# Antibody mutations against a Methanothrix recombinase

The site posed a mixed chemical problem. Small hydrophobic side chains on helices and loops lay among charged groups and exposed backbone, so a binder had to cover nonpolar surface without stranding polar atoms. The target was a tyrosine-type recombinase/integrase from Methanothrix, possibly a single domain, and the binder an antibody Fv. Nothing here was measured; every structure and outcome was computed.

Target sequence: MHPEDFLSLDEWHKLLAAAPTLREAALLWLMAGCGLRVSEVAALKVEHLDGTGGYLHVVNGKGGKRRTSILPKPVIDALDAHLQGKDSGYIFEGRDQGHISTRQIQRLLDEAAERAGLQETRMGKMRQRKR

Starting Fv: VH: QVQLQQSGADLVRPGASVKLSCTASGFIYSDDSIHWVKQRPEQGLEWIGRISFGSGSTKYAPKFQDKATLTADTSSNTAYLQLSSLTSEDTAVYYCGRNNLLQSWGQGTTLTVSS VL: DIVMTQSQKLMSTSVGDRVSITCKASQIISFLVAWYQQKPGQSPKPLIYLASNRATGVPDRFTGSGSGTDFTLTINNVQSDDLADYFCLQVRSTPYTFGAGTKLELK

Folding the sequences together gives this model.
Amino acid sequence: MHPEDFLSLDEWHKLLAAAPTLREAALLWLMAGCGLRVSEVAALKVEHLDGTGGYLHVVNGKGGKRRTSILPKPVIDALDAHLQGKDSGYIFEGRDQGHISTRQIQRLLDEAAERAGLQETRMGKMRQRKR
Amino acid sequence: QVQLQQSGADLVRPGASVKLSCTASGFIYSDDSIHWVKQRPEQGLEWIGRISFGSGSTKYAPKFQDKATLTADTSSNTAYLQLSSLTSEDTAVYYCGRNNLLQSWGQGTTLTVSS
Amino acid sequence: DIVMTQSQKLMSTSVGDRVSITCKASQIISFLVAWYQQKPGQSPKPLIYLASNRATGVPDRFTGSGSGTDFTLTINNVQSDDLADYFCLQVRSTPYTFGAGTKLELK
Repeated sequence: MHPEDFLSLDEWHKLLAAAPTLREAALLWLMAGCGLRVSEVAALKVEHLDGTGGYLHVVNGKGGKRRTSILPKPVIDALDAHLQGKDSGYIFEGRDQGHISTRQIQRLLDEAAERAGLQETRMGKMRQRKR
Repeated sequence: QVQLQQSGADLVRPGASVKLSCTASGFIYSDDSIHWVKQRPEQGLEWIGRISFGSGSTKYAPKFQDKATLTADTSSNTAYLQLSSLTSEDTAVYYCGRNNLLQSWGQGTTLTVSS
Repeated sequence: DIVMTQSQKLMSTSVGDRVSITCKASQIISFLVAWYQQKPGQSPKPLIYLASNRATGVPDRFTGSGSGTDFTLTINNVQSDDLADYFCLQVRSTPYTFGAGTKLELK
């Protein structure tokens, strides 16, 4: 992949600093800090989180493979504060207790990018993350 | 931007109950929440509790567990705070706030409990 | 319950000054603090979230700092419009708890 297909580290920091809610901050930190795709973030359930060990078990990754990701401390704290003791179900919910849709994540990313002053083309590449 | 509109000022007698409302404009996620805060000059800001819109899940501060009841109507994007067995200690301004960082606040509802 | 202590209840200042308002948590809350401004007859206005991020429309003379237990709201180049009450809030754990507030007034 060419470097212009990804946000720079500076652009990632600007995006994270512009997140206005714990929900959005946790979502963005999972994407930026743990390398999750939009579809992987949308499908996350509380049981995929090993809060004691600081691990996230990502299911249905590219090619159907499972993987384990280490969560940085700020991500763990933001997730705990977002979940407020929730013990089951999706980490990020949509309107009807299903999971947040990839379209809704993309809208949140677009709004965060606007607040951070990032170009639309850069946000399109972020929504289609392929790491 | 989500805007929060609260019901108007109310004057009630001791012993009664009252139901205050908070209506959100715009999109609300199922796990999004409305928080309620009480303000009196001598007591500052006190968190009453919150309700998650989709699930109806509630958390209450212990002080308010037997005083307050939180409900929500997702079809109208409205959260409600019911206060029971009113006393003069319930005279206050009541705010609603959106999400777990309270980044949007309603305009406040003044409740006066007087005989 | 986590106690948020604002040790200064009243601070006197002059236009153009730099003011620091402190807030201390009774236990570690990482970055999970917010700051609000409130003027008489108005609802609280968000200033800072997650310890250091400015809310939309907040001038950059307002800065937040700190982590763990000790947090500071700094107002550089104080304007007359900044004379208000300032509250911190912890959002790490329910019940959420506010500091008692710091009133900023003009000398």

Numbering is sequential along each chain. Antibody residues carry HC (heavy chain) or LC (light chain), and unmarked residues belong to the target. Each mutant was compared with the working design, the best so far, which was initially the starting Fv.

## HC F27W + HC S33T

The HC F27W + HC S33T mutant was predicted to bind about as well as the working design and was not kept. HC Trp27 lay against Arg95 as HC Phe27 had, suggesting that either ring suited it. HC Thr33 only grazed Gln84, and HC Gln103 lost its hydrogen bond to the Pro20 backbone.

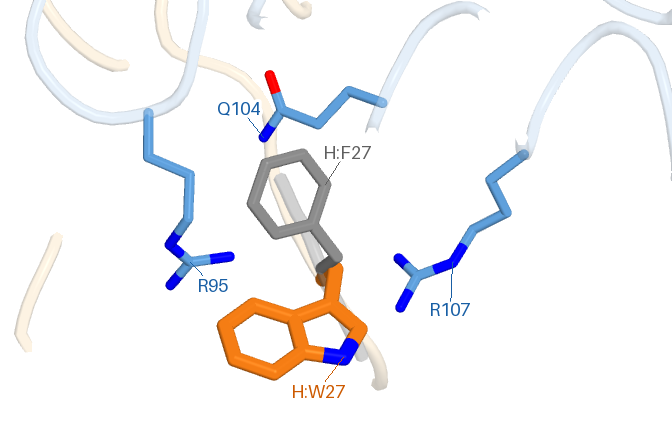
HC F27W near Arg95, Gln104 and Arg107, with the old side chain gray, the new one orange and target residues blue. Here and below, any dashes link polar atoms that lie close in one sampled model; the description keeps to bonds found in a majority of the models.

## HC S55T + HC K59Y

As a variant of the working design, HC S55T + HC K59Y was a weaker predicted binder and could not be placed reliably. HC Ser55 had made no lasting contact and HC Lys59 had only brushed Gln84, so the contacts did not explain the loss.

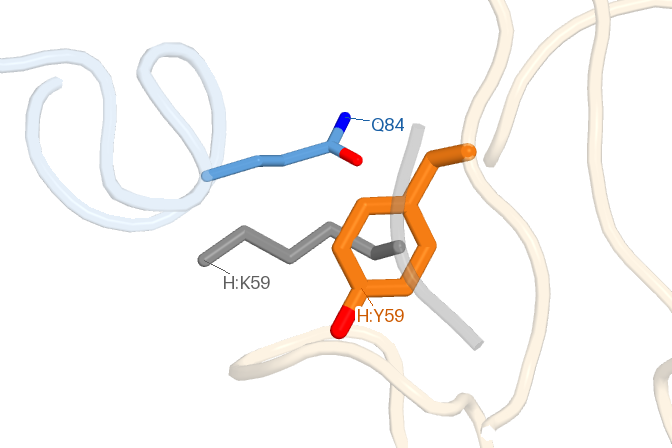
HC K59Y beside Gln84.

## HC Q103S + LC S30N

HC Q103S + LC S30N produced much looser predicted binding, with no dependable pose. HC Gln103 had hydrogen-bonded to the Pro20 backbone, and LC Ser30 to Asp77. Serine may have been too short for the first role, or asparagine too bulky for the second.

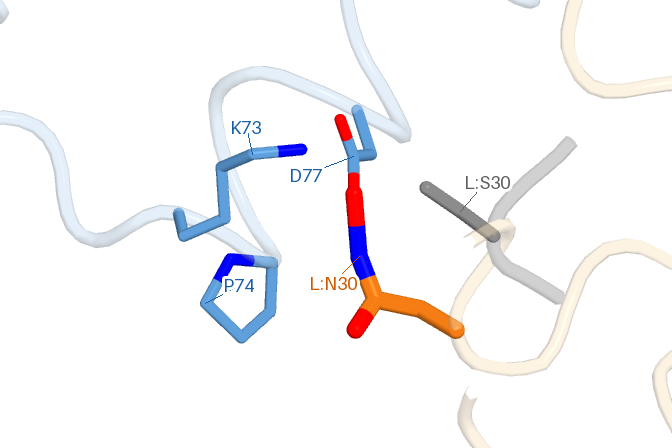
LC S30N near Lys73, Pro74 and Asp77.

## HC N100L + LC V91S

Predicted binding was greatly diminished by HC N100L + LC V91S, and the placement became uncertain. Both original residues had lightly touched Leu22 and Ala81, and HC Asn100 also His82 and Gln84. Reversing their polarities may have mismatched this partly polar patch.

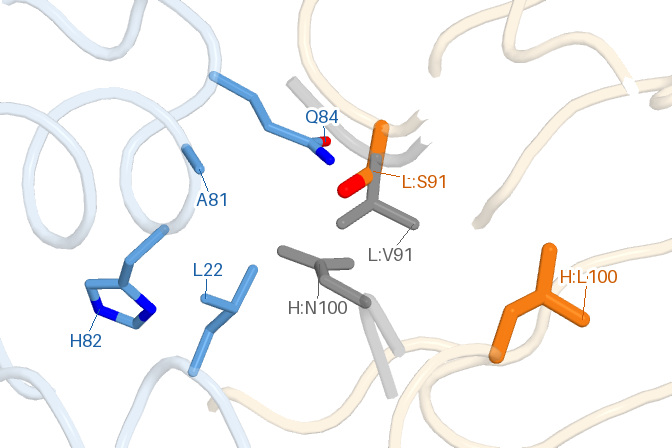
HC N100L + LC V91S laid onto the earlier pose, with Leu22, Ala81, His82 and Gln84.

## HC F27Y + HC D31L

The HC F27Y + HC D31L mutant was predicted to bind far more weakly, and no trustworthy complex emerged. HC Asp31 had formed a salt bridge with Arg23 and hydrogen-bonded to Glu93. Losing that carboxylate seemed likelier to matter than adding a hydroxyl to the ring against Arg95, though neither was tested alone.

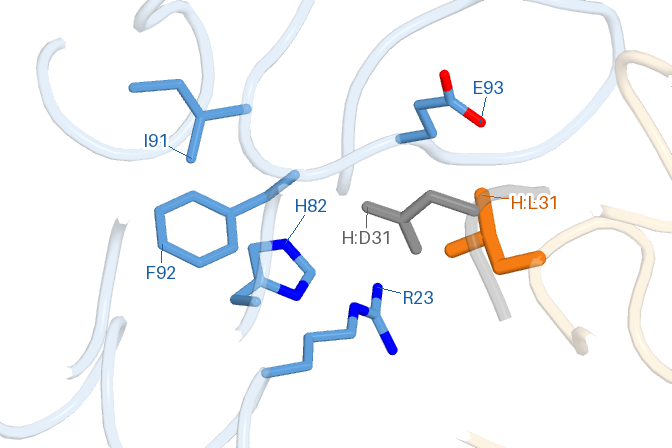
HC D31L near Arg23, His82, Phe92 and Glu93.

## HC Y29H + HC N100I

HC Y29H + HC N100I was a much weaker binder in the prediction, with its position unresolved. HC Tyr29 had rested against Arg23 and Gln104, which a smaller ring might cover less well. Isoleucine, like leucine earlier, removed the HC Asn100 amide beside His82 and Gln84.

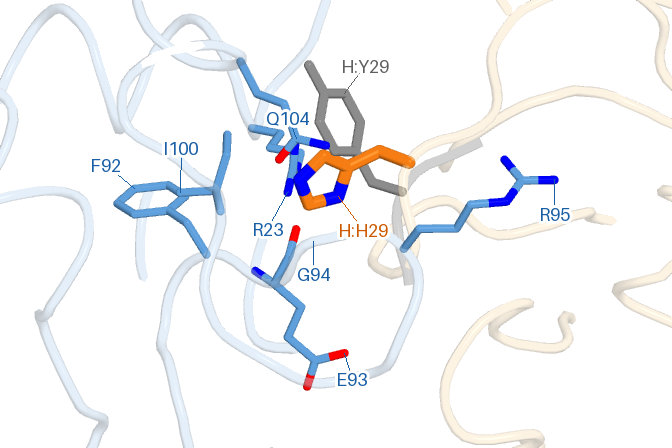
HC Y29H laid onto the earlier pose, with Arg23, Gly94, Ile100 and Gln104.

## HC S30G + HC D31F

HC S30G + HC D31F gave far looser modelled binding and no credible pose. The mutations removed both the hydroxyl of HC Ser30, which had hydrogen-bonded to Glu93, and the charge paired with Arg23. This probably left the loop poorly anchored.

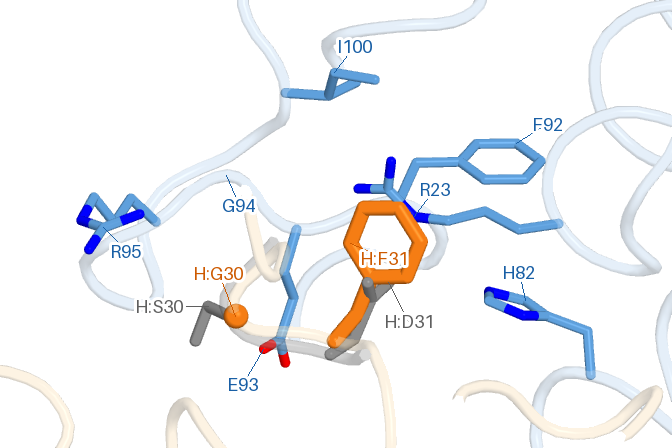
HC D31F + HC S30G laid onto the earlier pose, with Arg23, His82 and Glu93.

## HC Q103N + LC Y49I

Predicted binding was enhanced by HC Q103N + LC Y49I, which became the working design. The shorter HC Asn103 kept the hydrogen bond to the Pro20 backbone. LC Ile49, a framework residue, still covered Pro20 but gave up the tyrosine's bond to the Ala19 backbone.

Elsewhere, HC Tyr29 and HC Ser30 reached Gly94, and HC Asn100 hydrogen-bonded to Gln84. The smaller side chains may together have let the Fv settle more closely.

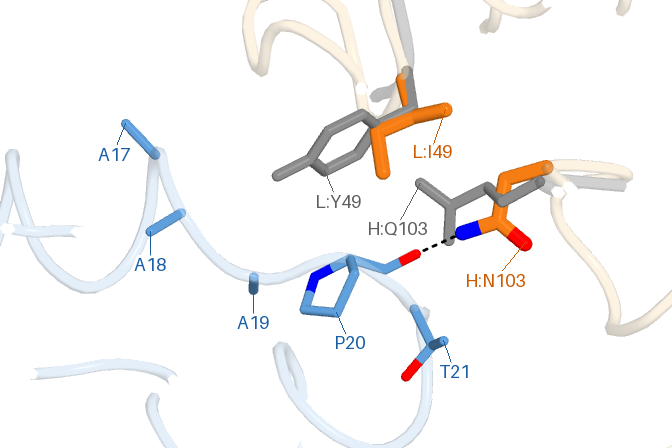
LC Y49I + HC Q103N near Ala19, Pro20 and Thr21.

## HC N99H + LC Y96H

The HC N99H + LC Y96H mutant was essentially no different from the working design in predicted binding and was set aside. HC His99 leaned on Thr21, which the asparagine had only skimmed. LC His96 preserved the tyrosine's hydrogen bond to Gln84, suggesting that either polar ring could serve.

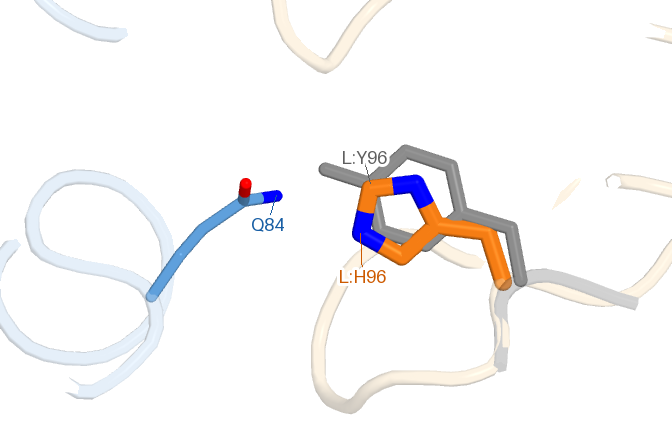
LC Y96H beside Gln84.

## HC D31P + HC N103D

HC D31P + HC N103D was a far weaker predicted binder. HC Pro31, lacking both a carboxylate and a backbone NH, held neither Arg23 nor Glu93. HC Asp103 lost the bond to the Pro20 backbone, presumably because a carboxylate cannot donate to a carbonyl. HC Phe27 also left Arg95, and HC Tyr29 left Arg23 and Gly94, despite new contacts elsewhere at Leu22 and Ala19.

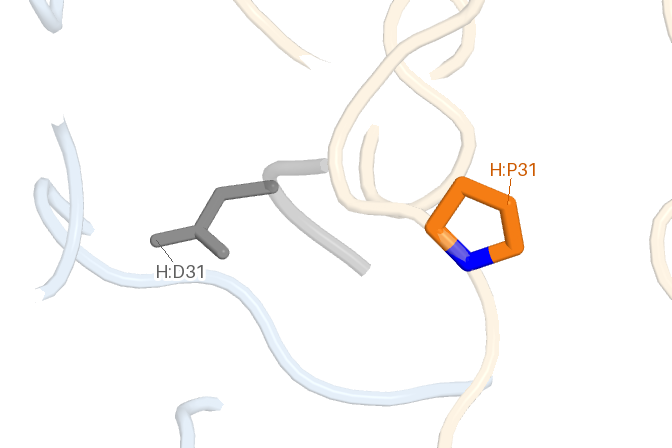
HC D31P with the old binder laid onto the new pose, where no target residue was near enough to draw.

## HC L101W + LC R92K

HC L101W + LC R92K produced much looser computed binding, without a reliable placement. HC Leu101 had nestled against Thr21 and Leu22, where tryptophan may not have fitted. LC Arg92 had bridged Asp77 and Asp80 in the working design; lysine kept the charge but lacked the broad guanidinium group.

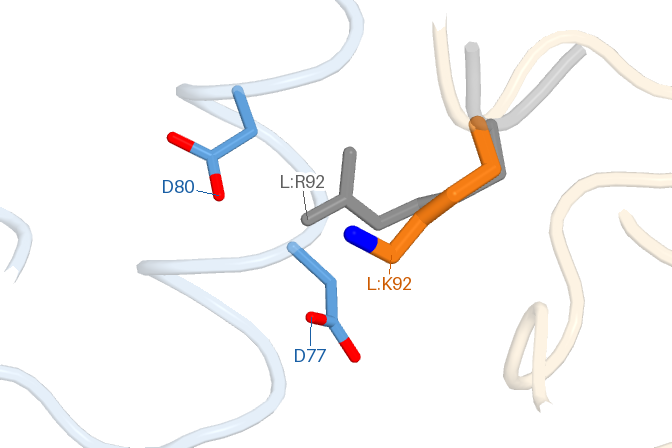
LC R92K beside Asp77 and Asp80.

## HC L101Y + LC N53I

Predicted binding fell sharply with HC L101Y + LC N53I, and the pose was again doubtful. A second aromatic replacement for HC Leu101 may have crowded Thr21 and Leu22. LC Asn53 had touched Ala17 and hydrogen-bonded to the Leu16 and Ala19 backbone, bonds that an isoleucine side chain could not make.

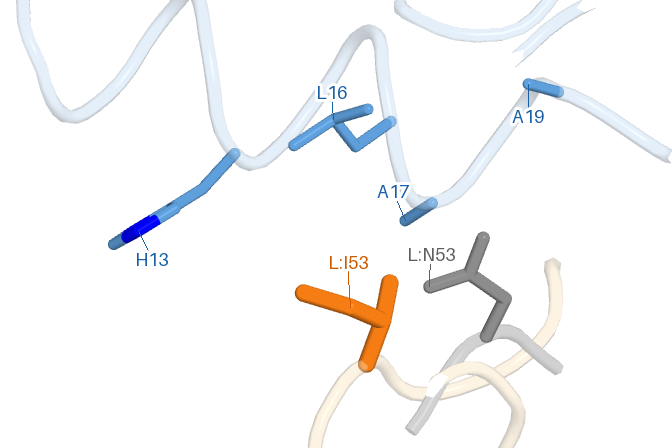
LC N53I near Leu16, Ala17 and Ala19.

## HC S33T + LC F31Y

The HC S33T + LC F31Y mutant was a stronger predicted binder and became the working design. LC Phe31 had simply rested on Pro74. LC Tyr31 kept that contact, reached Asp77 and hydrogen-bonded to the Pro74 and Ala78 backbone. Since HC residue 33 made no stable contact before or after, the new hydroxyl on the ring was the likelier cause, though it was not isolated.

Meanwhile, HC Asp32 gained a salt bridge with Arg23 and HC Tyr29 reached Leu108. HC Ser30 lost a bond to Gly94, and the contacts with Gln84 thinned.

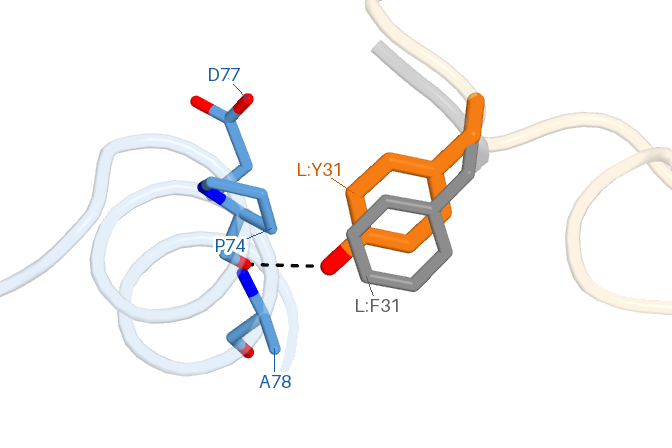
LC F31Y beside Pro74, Asp77 and Ala78.

## HC D32V + HC S55Y

Predicted binding was greatly diminished by HC D32V + HC S55Y. HC Tyr55 met Glu93 and hydrogen-bonded to the Gln97 and Gly98 backbone, where serine had only brushed Gln97. However, HC Val32 lost the Arg23 salt bridge, and HC Phe27 and HC Tyr29 slipped from Arg95, Arg23 and Gly94. The added contacts apparently could not make up for this loosened loop.

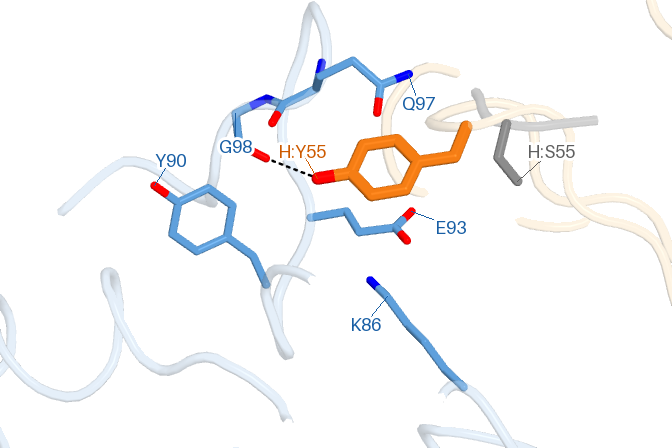
HC S55Y near Glu93, Gln97 and Gly98.

## The final design

The best design overall carried HC S33T + HC Q103N + LC F31Y + LC Y49I. It was predicted to bind far better than the starting Fv, with a confidently modelled interface.

Final Fv: VH: QVQLQQSGADLVRPGASVKLSCTASGFIYSDDTIHWVKQRPEQGLEWIGRISFGSGSTKYAPKFQDKATLTADTSSNTAYLQLSSLTSEDTAVYYCGRNNLLNSWGQGTTLTVSS VL: DIVMTQSQKLMSTSVGDRVSITCKASQIISYLVAWYQQKPGQSPKPLIILASNRATGVPDRFTGSGSGTDFTLTINNVQSDDLADYFCLQVRSTPYTFGAGTKLELK

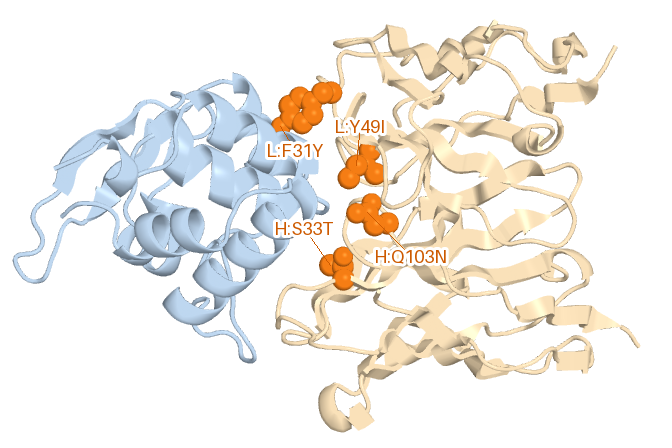
The final complex, with the target pale blue, the binder pale orange and side chains changed from the start as orange spheres.

## What the target wanted

Because the mutations came in pairs, these preferences were inferred. The predictions favored carboxylates at HC 31 and HC 32 facing Arg23, a hydroxyl at HC 30 for Glu93, and aromatic rings at HC 27 and HC 29 against Arg95 and Gln104.

Around Pro20 to Leu22, they favored leucine at HC 101, isoleucine at LC 49 and a short amide at HC 103. Along the helix from Pro74 to His82, they favored tyrosine at LC 31, serine at LC 30 and asparagine at HC 100, with a polar ring at LC 96 for nearby Gln84. LC Asn53 and LC Arg92 appeared safer left alone.

The changes to avoid were nonpolar residues at HC 31, HC 32 or HC 100, aromatic bulk at HC 101, and loss of the amide at HC 103. Every mutant carrying one had far weaker predicted binding.